The target is the phage integrase SAM-like domain-containing protein from Limosilactobacillus reuteri, or possibly one domain of it. Phage integrases cut and rejoin DNA. Every structure and every outcome described here comes from a structure prediction model, and none of the binding has been measured in an assay.

Target: MVQVGKKRAIKFWKYYKEWYETYKYGDVRDVTYQRYILTGKQIKKLAPDLMLDKITRADIQKLINAYGQTHEKVTVRNFYRLLEAPIRDAVYEGWISRDPCYKIRITSQVRRKRNLRNG

The binder is an antibody Fv, a heavy and a light variable domain. Residues are counted sequentially along each chain, not by an antibody numbering scheme.

Starting design, heavy then light: VH: QVQLQESGAEVMKPGASVKISCKATGYILKMFDTEWMKQRPGGGLEYIGEIENNDGETYYNEKFKGKATFTADTSSNTAYMQLSSLTSEDSAVYYCARSGVGLAYWGQGTTLTVSS VL: DIELTQSPATLSVTPGDSVSLSCRASQSVDDNVHWYQQKSHEPPRLLIKYDSIPLSGIPSRFSGSGSGTDFTLSINSVETEDFGMYFCGQDDDYSHTFGGGTKLEIK

Co-folded model of the target and the binder:
């Protein structure tokens, strides 16, 4: 049965926390669950006022860019991967009308130091 | 099943301190936050604040800063609230709750009576 | 801080009546209003979260509605077990507040 979507006017970080407490608690190892906790805290820190029902591609890109100010590209990519499932679940439920994760670019202002001397 | 068991009722004198415990069963305390509420006679509910059980970070309603102190012991799966410098204004029922969107899981309440 | 004003303070009804309980926020709280029932000597029981989403096991006679600042809990055909206190609560942002409550009592 297709659920008639009612957009949910809640903060994105609140939705994210409810989502992992609902779907990941009890089903993943503690260390993986801690990654969800930390990711939720970063969403709250970087996008405290972002609303689930009004979330756009630009909002996701801004969040990724903000996280990339202080994290290397691989870390930013891993952060982004932890956003995808809850957003797709919200789209499936009709709480977001369009998938905001279209063509998101992984960006970072932090470069990984290369070990140029193996002596 | 999720349950929060608070410590028993307390009768205290003005100026004392009391520590209320909130033992979680049916879930791992450090995977959620604990929120604390006060309910005075006459029914009004006030939010005291919360503790993030995973790392011990706390948030206090301005009205309760210096009055309430939260801690959590993840090894015993128990959260605590200490109330200091008690006065008759502190006489109330105190609840802990597991955080969430809307508070679905509450302790049974701890009645505190402060009288001389 | 965001104040929640509930009205009426007391609502006296006969079982079978339908009632509406009001909760008004001093500023917009989006959909972040929750409704609780509390009986004597018990903790609050969450009935409705996010304005209109009932928790599992809540009788269908309970429903929530509202927008922005004005929220309503409706009880269709009140039953004897429904008498008690009803609170709204909001947790939009870090300003967590509760309304003063509405007592639903038998006429």

The chemical problem is a mixed surface. Target helices present lysines (Lys14, Lys17, Lys41, Lys44) that call for negative charge, while Tyr25, Tyr33, Ile37 and Leu38 offer greasy surface that calls for shape and bulk. Glu18 and Glu21 sit among them, so a charge that suits one neighbor can offend the next. In the starting model, heavy CDR-H1 covers Tyr25 and Tyr33, heavy CDR-H2 reaches Lys41, and the light chain lies along Ala9, Lys11 and Lys14. In each round, mutations are made to the parent, meaning the best design so far.

## Round 1: heavy 31, 32 and 99, light 53

Problem: Does combining heavy Met31 to Phe, heavy Phe32 to Arg, heavy Ser99 to Asp and light Ile53 to Asp improve complementarity with the target?

Solution: No, predicted binding worsens by a wide margin, and the parent stays. In the parent, heavy Met31 packs against target Tyr25, Asp30 and Tyr33, and heavy Phe32 against Glu21 and Tyr25. Heavy Ser99 and light Ile53 make only marginal contact. The model cannot place the variant reliably, so there are no new contacts to read. Arg32 gives up a greasy ring beside Tyr25, which may contribute, but four mutations together leave the blame unassigned.

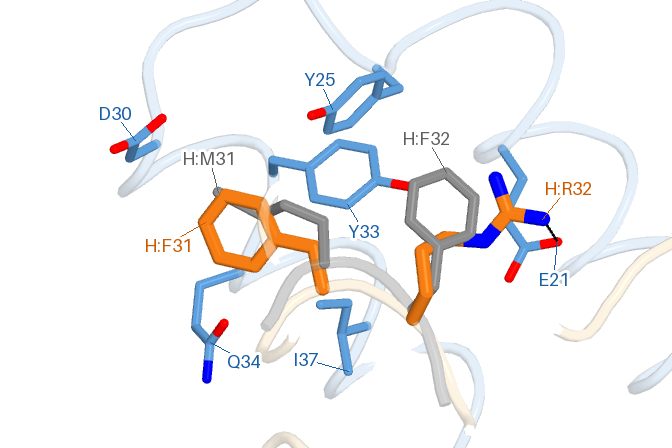
Heavy Met31 to Phe and Phe32 to Arg, with the old side chains in gray, the new ones in orange and target residues including Glu21, Tyr25 and Tyr33 in blue. These views use one predicted model apiece and draw its polar contacts as dashes; the text follows the consensus of the predictions, so the two can differ.

## Round 2: heavy 31 and 32, light 93 and 94

Problem: Can heavy Met31 to Ile, heavy Phe32 to Lys, light Asp93 to Gln and light Tyr94 to Glu be regarded as beneficial for engaging the target?

Solution: No, the set is predicted to be strongly detrimental, and the parent stays. The heavy pair again alters the CDR-H1 surface facing Tyr25. In CDR-L3, light Asp93 only grazes target Lys11 and Lys14, while light Tyr94 packs on Lys44. Once more the model gives no dependable arrangement for the variant. Lys32 replaces an aromatic ring with a charged, flexible chain, a plausible weakness, though the set cannot show which mutation matters.

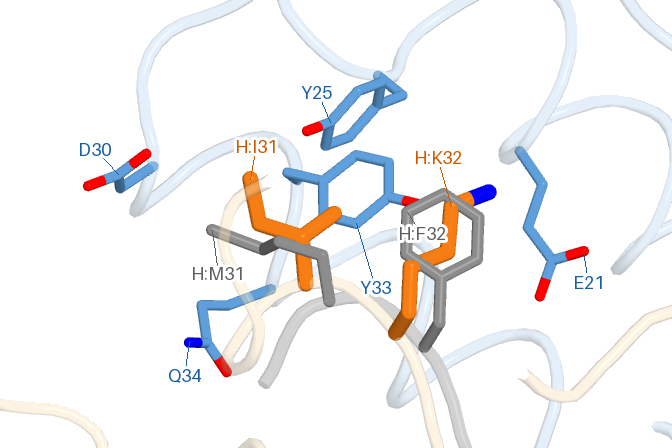
Heavy Met31 to Ile and Phe32 to Lys, shown with target Glu21, Tyr25, Asp30, Tyr33 and Gln34.

## Round 3: heavy 31, light 31

Problem: Is this binder improved by heavy Met31 to Phe together with light Asp31 to Thr?

Solution: It appears not; the prediction is essentially unchanged, and the parent stays. Heavy Phe31 keeps the packing on target Tyr25, Asp30 and Tyr33 and adds Ile37, but the backbone hydrogen bond to Tyr33 goes. In CDR-L1, light Asp31 had packed on and hydrogen-bonded with Ala9; Thr31 holds no lasting contact. Gains on one chain may offset losses on the other, though the pair cannot prove it.

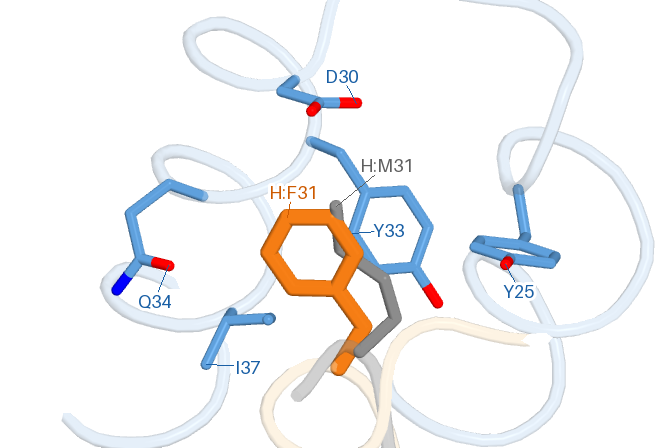
Heavy Met31 to Phe beside target Tyr25, Asp30, Tyr33, Gln34 and Ile37.

## Round 4: heavy 28, 32, 54 and 99

Problem: Would heavy Ile28 to Leu, Phe32 to Tyr, Asn54 to Ser and Ser99 to Arg hurt how this binder sticks to the target?

Solution: Yes, the combination is predicted to hurt badly, and the parent stays. In the parent, heavy Ile28 packs on target Tyr25 and makes a backbone hydrogen bond to it, while heavy Asn54 in CDR-H2 packs on Ile37 and hydrogen-bonds to Lys41. The variant's position on the target is too uncertain to interpret. Arg99 brings positive charge near Lys17, a possible source of repulsion, but no single mutation is isolated.

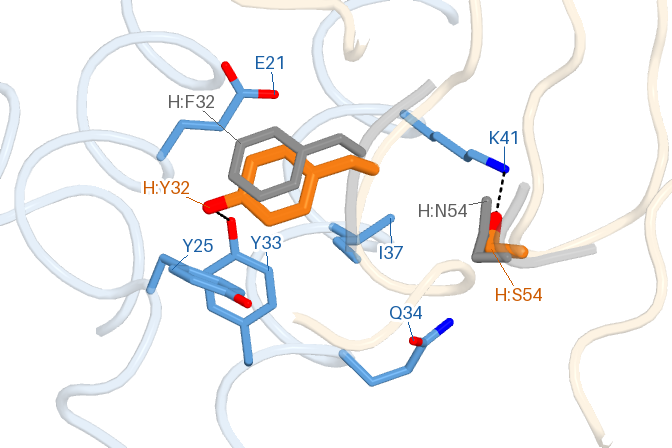
Heavy Phe32 to Tyr and Asn54 to Ser, with target residues including Glu21, Tyr25, Ile37 and Lys41.

## Round 5: heavy 31 and 101, light 31 and 92

Problem: Does the variant with heavy Met31 to Phe, heavy Val101 to Phe, light Asp31 to Thr and light Asp92 to Phe retain less affinity for the target than the parent?

Solution: No, it is predicted to hold more, and it becomes the new parent. Heavy Phe31 and light Thr31 behave as in round 3, where that pair alone changed little. The gain therefore appears with the other two. Heavy Val101, in CDR-H3, packed on target Glu18; Phe101 also covers Lys14 and Lys17, perhaps because it is larger. Light Phe92 gives up a salt bridge with Lys11 for slight contacts. The round does not separate Phe101 from Phe92.

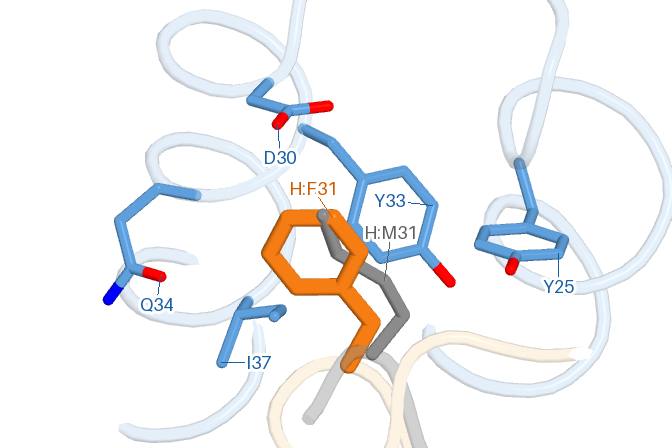
Heavy Met31 to Phe in this four-mutation variant, near target Tyr25, Tyr33 and Ile37.

## Round 6: heavy 101, light 32, 91 and 94

Problem: Could heavy Phe101 to Lys, light Asn32 to Ser, light Asp91 to Ser and light Tyr94 to Arg cost the binder some of its grip on the target?

Solution: Yes, the predicted grip loosens greatly, and the parent stays. Before the change, light Asn32 hydrogen-bonds to the backbone of target Ala9, light Asp91 makes a backbone hydrogen bond to Lys14, and light Tyr94 packs on Trp13 and Lys44. Afterwards, the model has no trustworthy placement. Arg94 would put positive charge beside Lys44, which may be unfavorable, but the four mutations cannot be untangled.

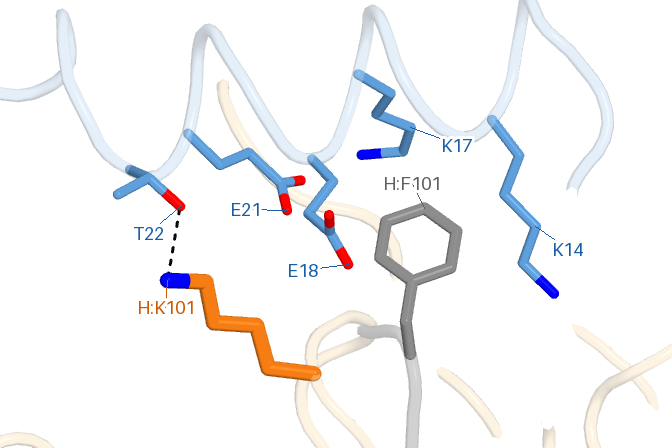
Heavy Phe101 to Lys, with target Lys14, Lys17, Glu18, Glu21 and Thr22.

## Round 7: light 91

Problem: Does light Asp91 to Tyr improve complementarity at the interface?

Solution: Yes, predicted binding improves, and Tyr91 joins the parent. This CDR-L3 residue makes the same backbone hydrogen bond to target Lys14 before and after, so its own contact does not explain the gain. Nearby, light Tyr50 gains a hydrogen bond to Glu18 and light Phe92 now packs on Ala9 and Met51, while Tyr94 loses its packing on Lys44. The benefit may come through these neighbors.

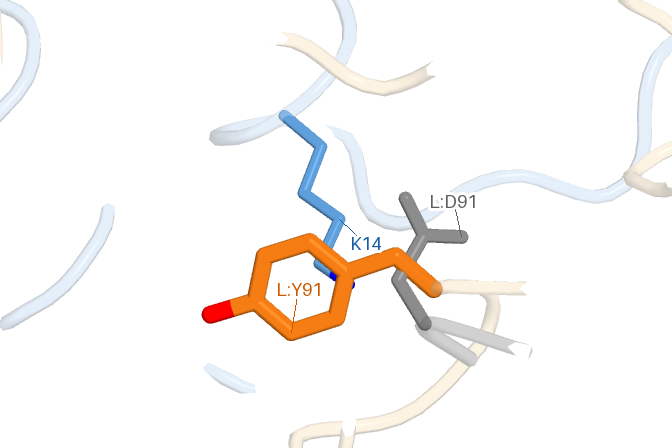
Light Asp91 to Tyr beside target Lys14.

## Round 8: heavy 27 and 54

Problem: Can heavy Tyr27 to Val with heavy Asn54 to His be regarded as beneficial for engagement?

Solution: No, the pair is predicted to be severely detrimental, and the parent stays. Heavy Tyr27, in CDR-H1, packs on target Tyr25; heavy Asn54 hydrogen-bonds to Gln34 and packs on Ile37. The variant loses any well-defined placement. Val27 offers less surface to Tyr25 than the larger aromatic did, a likely handicap, but His54 could share the blame.

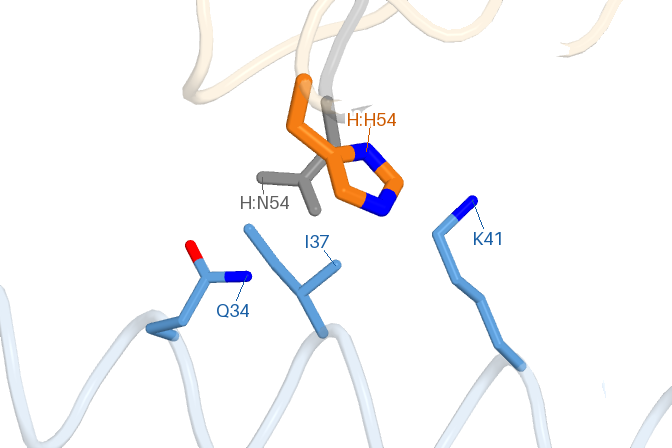
Heavy Asn54 to His, laid onto the earlier design's pose, with target Gln34, Ile37 and Lys41.

## Round 9: heavy 54, light 95

Problem: Is this binder improved by heavy Asn54 to Phe and light Ser95 to Pro?

Solution: It appears so; predicted binding improves, and both mutations enter the parent. Heavy Phe54 trades the hydrogen bond to target Gln34 for packing across Gln34, Ile37 and Leu38. A large nonpolar ring plausibly suits this greasy stretch better than a small polar side chain. Light residue 95 has no lasting target contact either way, but because it changed too, Phe54 cannot claim sole credit.

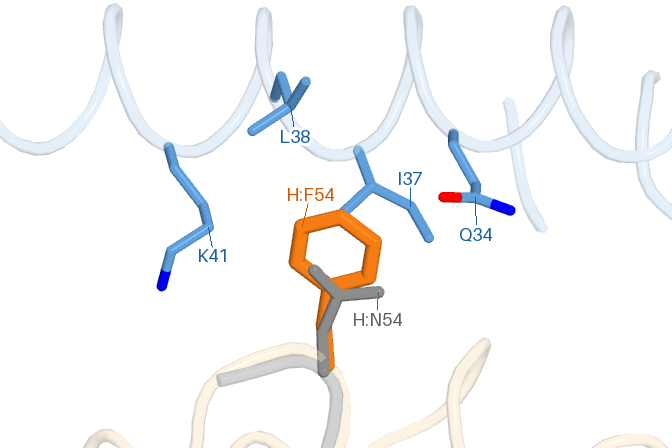
Heavy Asn54 to Phe over target Gln34, Ile37, Leu38 and Lys41.

## Round 10: heavy 54

Problem: Would heavy Phe54 to Tyr hurt how this binder sticks to the target?

Solution: No, there is likely no real effect, and the parent keeps Phe54. Tyr54 preserves the packing on target Gln34, Ile37 and Leu38 and adds a hydrogen bond to Gln34. The extra bond brings no predicted advantage, perhaps because the polar hydroxyl must give up water to make it.

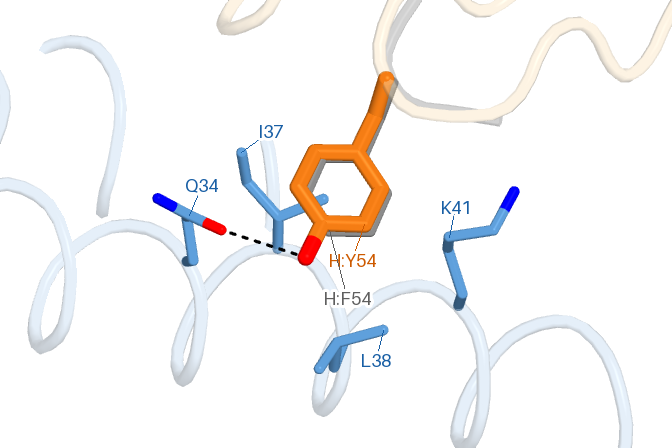
Heavy Phe54 to Tyr, with target Gln34, Ile37, Leu38 and Lys41.

## Round 11: light 31

Problem: Does the light Thr31 to Lys variant retain less affinity for the target than the parent?

Solution: No, it is predicted to retain about the same, and the parent keeps Thr31. In CDR-L1, Thr31 only brushes target Val2, and Lys31 finds no stable partner. With so little contact to lose, a neutral result is unsurprising.

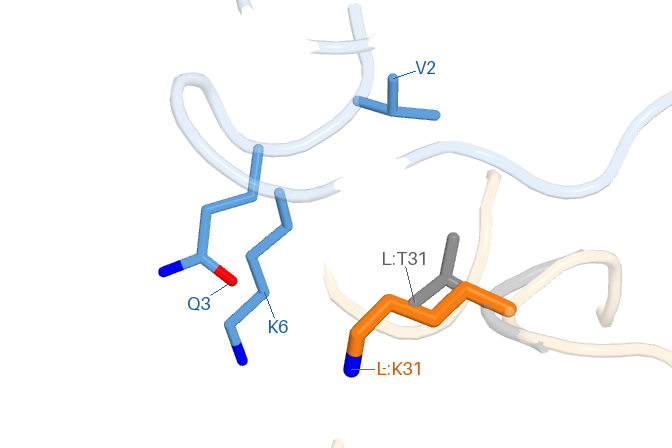
Light Thr31 to Lys near target Val2, Gln3 and Lys6.

## Round 12: heavy 31

Problem: Could heavy Phe31 to Val cost the binder some of its grip on the target?

Solution: Yes, the predicted grip loosens greatly, and the parent keeps Phe31. Phe31 packs on target Tyr25, Asp30, Tyr33, Gln34 and Ile37; Val31 keeps only Ile37. The whole binder also shifts, and light-chain hydrogen bonds to Ala9 and Glu18 disappear. Val is smaller and lacks an aromatic ring, so it probably cannot fill the same space.

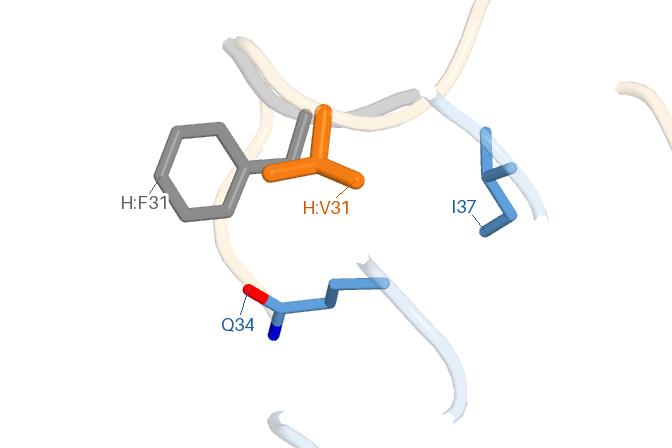
Heavy Phe31 to Val, with the earlier binder laid onto the new pose beside target Gln34 and Ile37.

## Round 13: heavy 33

Problem: Does heavy Asp33 to Glu improve complementarity at the interface?

Solution: No, predicted binding worsens sharply, and the parent keeps Asp33. In CDR-H1, Asp33 forms a salt bridge with target Lys17. Glu33 still packs on that lysine but no longer forms the salt bridge. The charge is the same, so the longer side chain is the likely culprit.

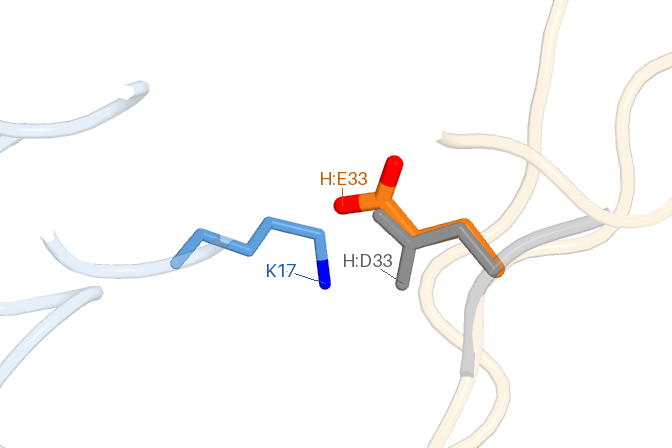
Heavy Asp33 to Glu beside target Lys17.

## Round 14: light 91

Problem: Can light Tyr91 to Asp be regarded as beneficial for engaging the target?

Solution: No, it is predicted to be inconsequential, and the parent keeps Tyr91. The backbone hydrogen bond to target Lys14 survives, while heavy Phe101 shifts its packing from Glu21 toward Lys14 and Lys17. This reverses round 7, yet the earlier advantage of Tyr does not reappear as a loss. Its value may depend on the surrounding residues, which have changed since; the contacts do not settle it.

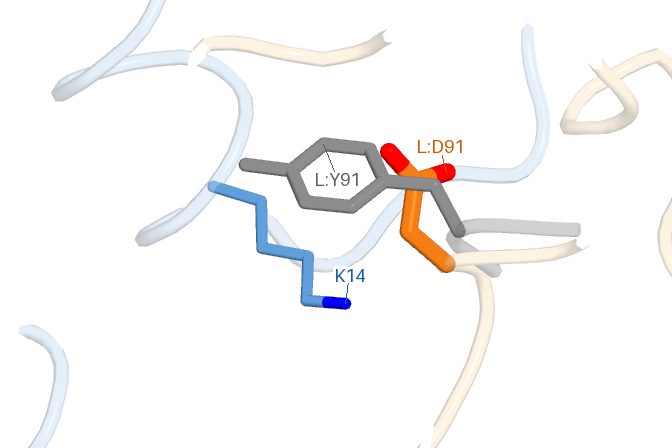
Light Tyr91 to Asp beside target Lys14.

## Round 15: heavy 101, light 52

Problem: Is this binder improved by heavy Phe101 to Lys and light Ser52 to Asn?

Solution: It appears not; the prediction hardly moves, and the parent stays. Heavy Phe101 packs on target Glu18 and Glu21, whereas Lys101 hydrogen-bonds to Thr22 instead. Light residue 52, in CDR-L2, has no lasting contact before or after. One kind of contact may simply replace another at position 101.

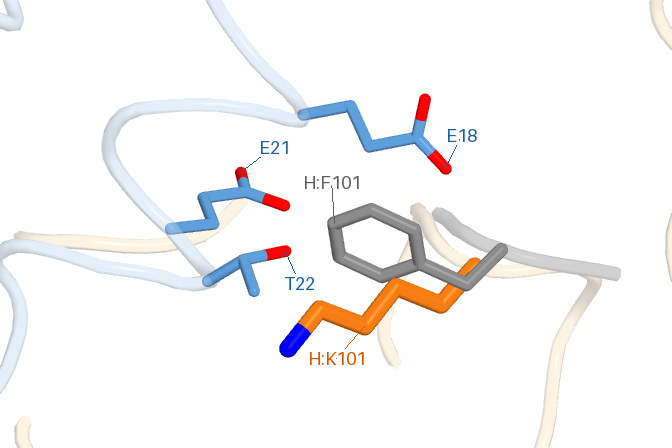
Heavy Phe101 to Lys, with target Glu18, Glu21 and Thr22.

## The final design

The best design is the parent established in round 9, predicted to be far better than the start. It carries heavy Phe31, Phe54 and Phe101, and light Thr31, Tyr91, Phe92 and Pro95.

Final design, heavy then light: VH: QVQLQESGAEVMKPGASVKISCKATGYILKFFDTEWMKQRPGGGLEYIGEIENFDGETYYNEKFKGKATFTADTSSNTAYMQLSSLTSEDSAVYYCARSGFGLAYWGQGTTLTVSS VL: DIELTQSPATLSVTPGDSVSLSCRASQSVDTNVHWYQQKSHEPPRLLIKYDSIPLSGIPSRFSGSGSGTDFTLSINSVETEDFGMYFCGQYFDYPHTFGGGTKLEIK

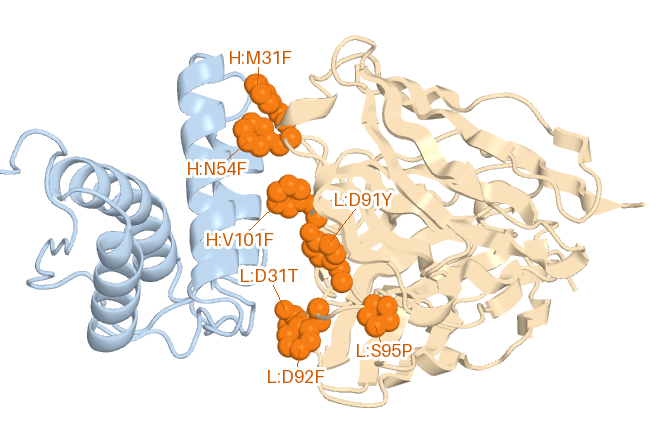
The whole final complex, with the target in pale blue, the binder in pale orange and the side chains that differ from the start as orange spheres.

## What this target wants from a binder

The predictions favor a heavy chain that combines aromatic bulk with precisely placed negative charge. Position 31 wants a large aromatic: Phe spans the surface from Tyr25 to Ile37, and Val alone is enough to undo the interface. Position 54 suits Phe or Tyr about equally, over Gln34, Ile37 and Leu38. Position 33 wants Asp to pair with Lys17, and even Glu is a poor substitute.

Other lessons are softer. Keeping heavy Tyr27 and Phe32 against Tyr25 looks prudent, since every set that altered either fared far worse, but none tested them alone. Heavy Glu52, Asp55 and Glu57 form salt bridges with Lys41, and Glu52 also with Lys44; they were never mutated, so their importance is inferred from contacts only.

Some positions are forgiving. Light 31 accepts Thr or Lys, and light 91 accepts Tyr or Asp in the final setting. Phe at heavy 101 arrived with a gain shared with light Phe92, yet Lys101 later did about as well alongside light Asn52. What to avoid is shrinking heavy 31 or lengthening heavy 33, and, more tentatively, placing new positive charge beside the target's lysines.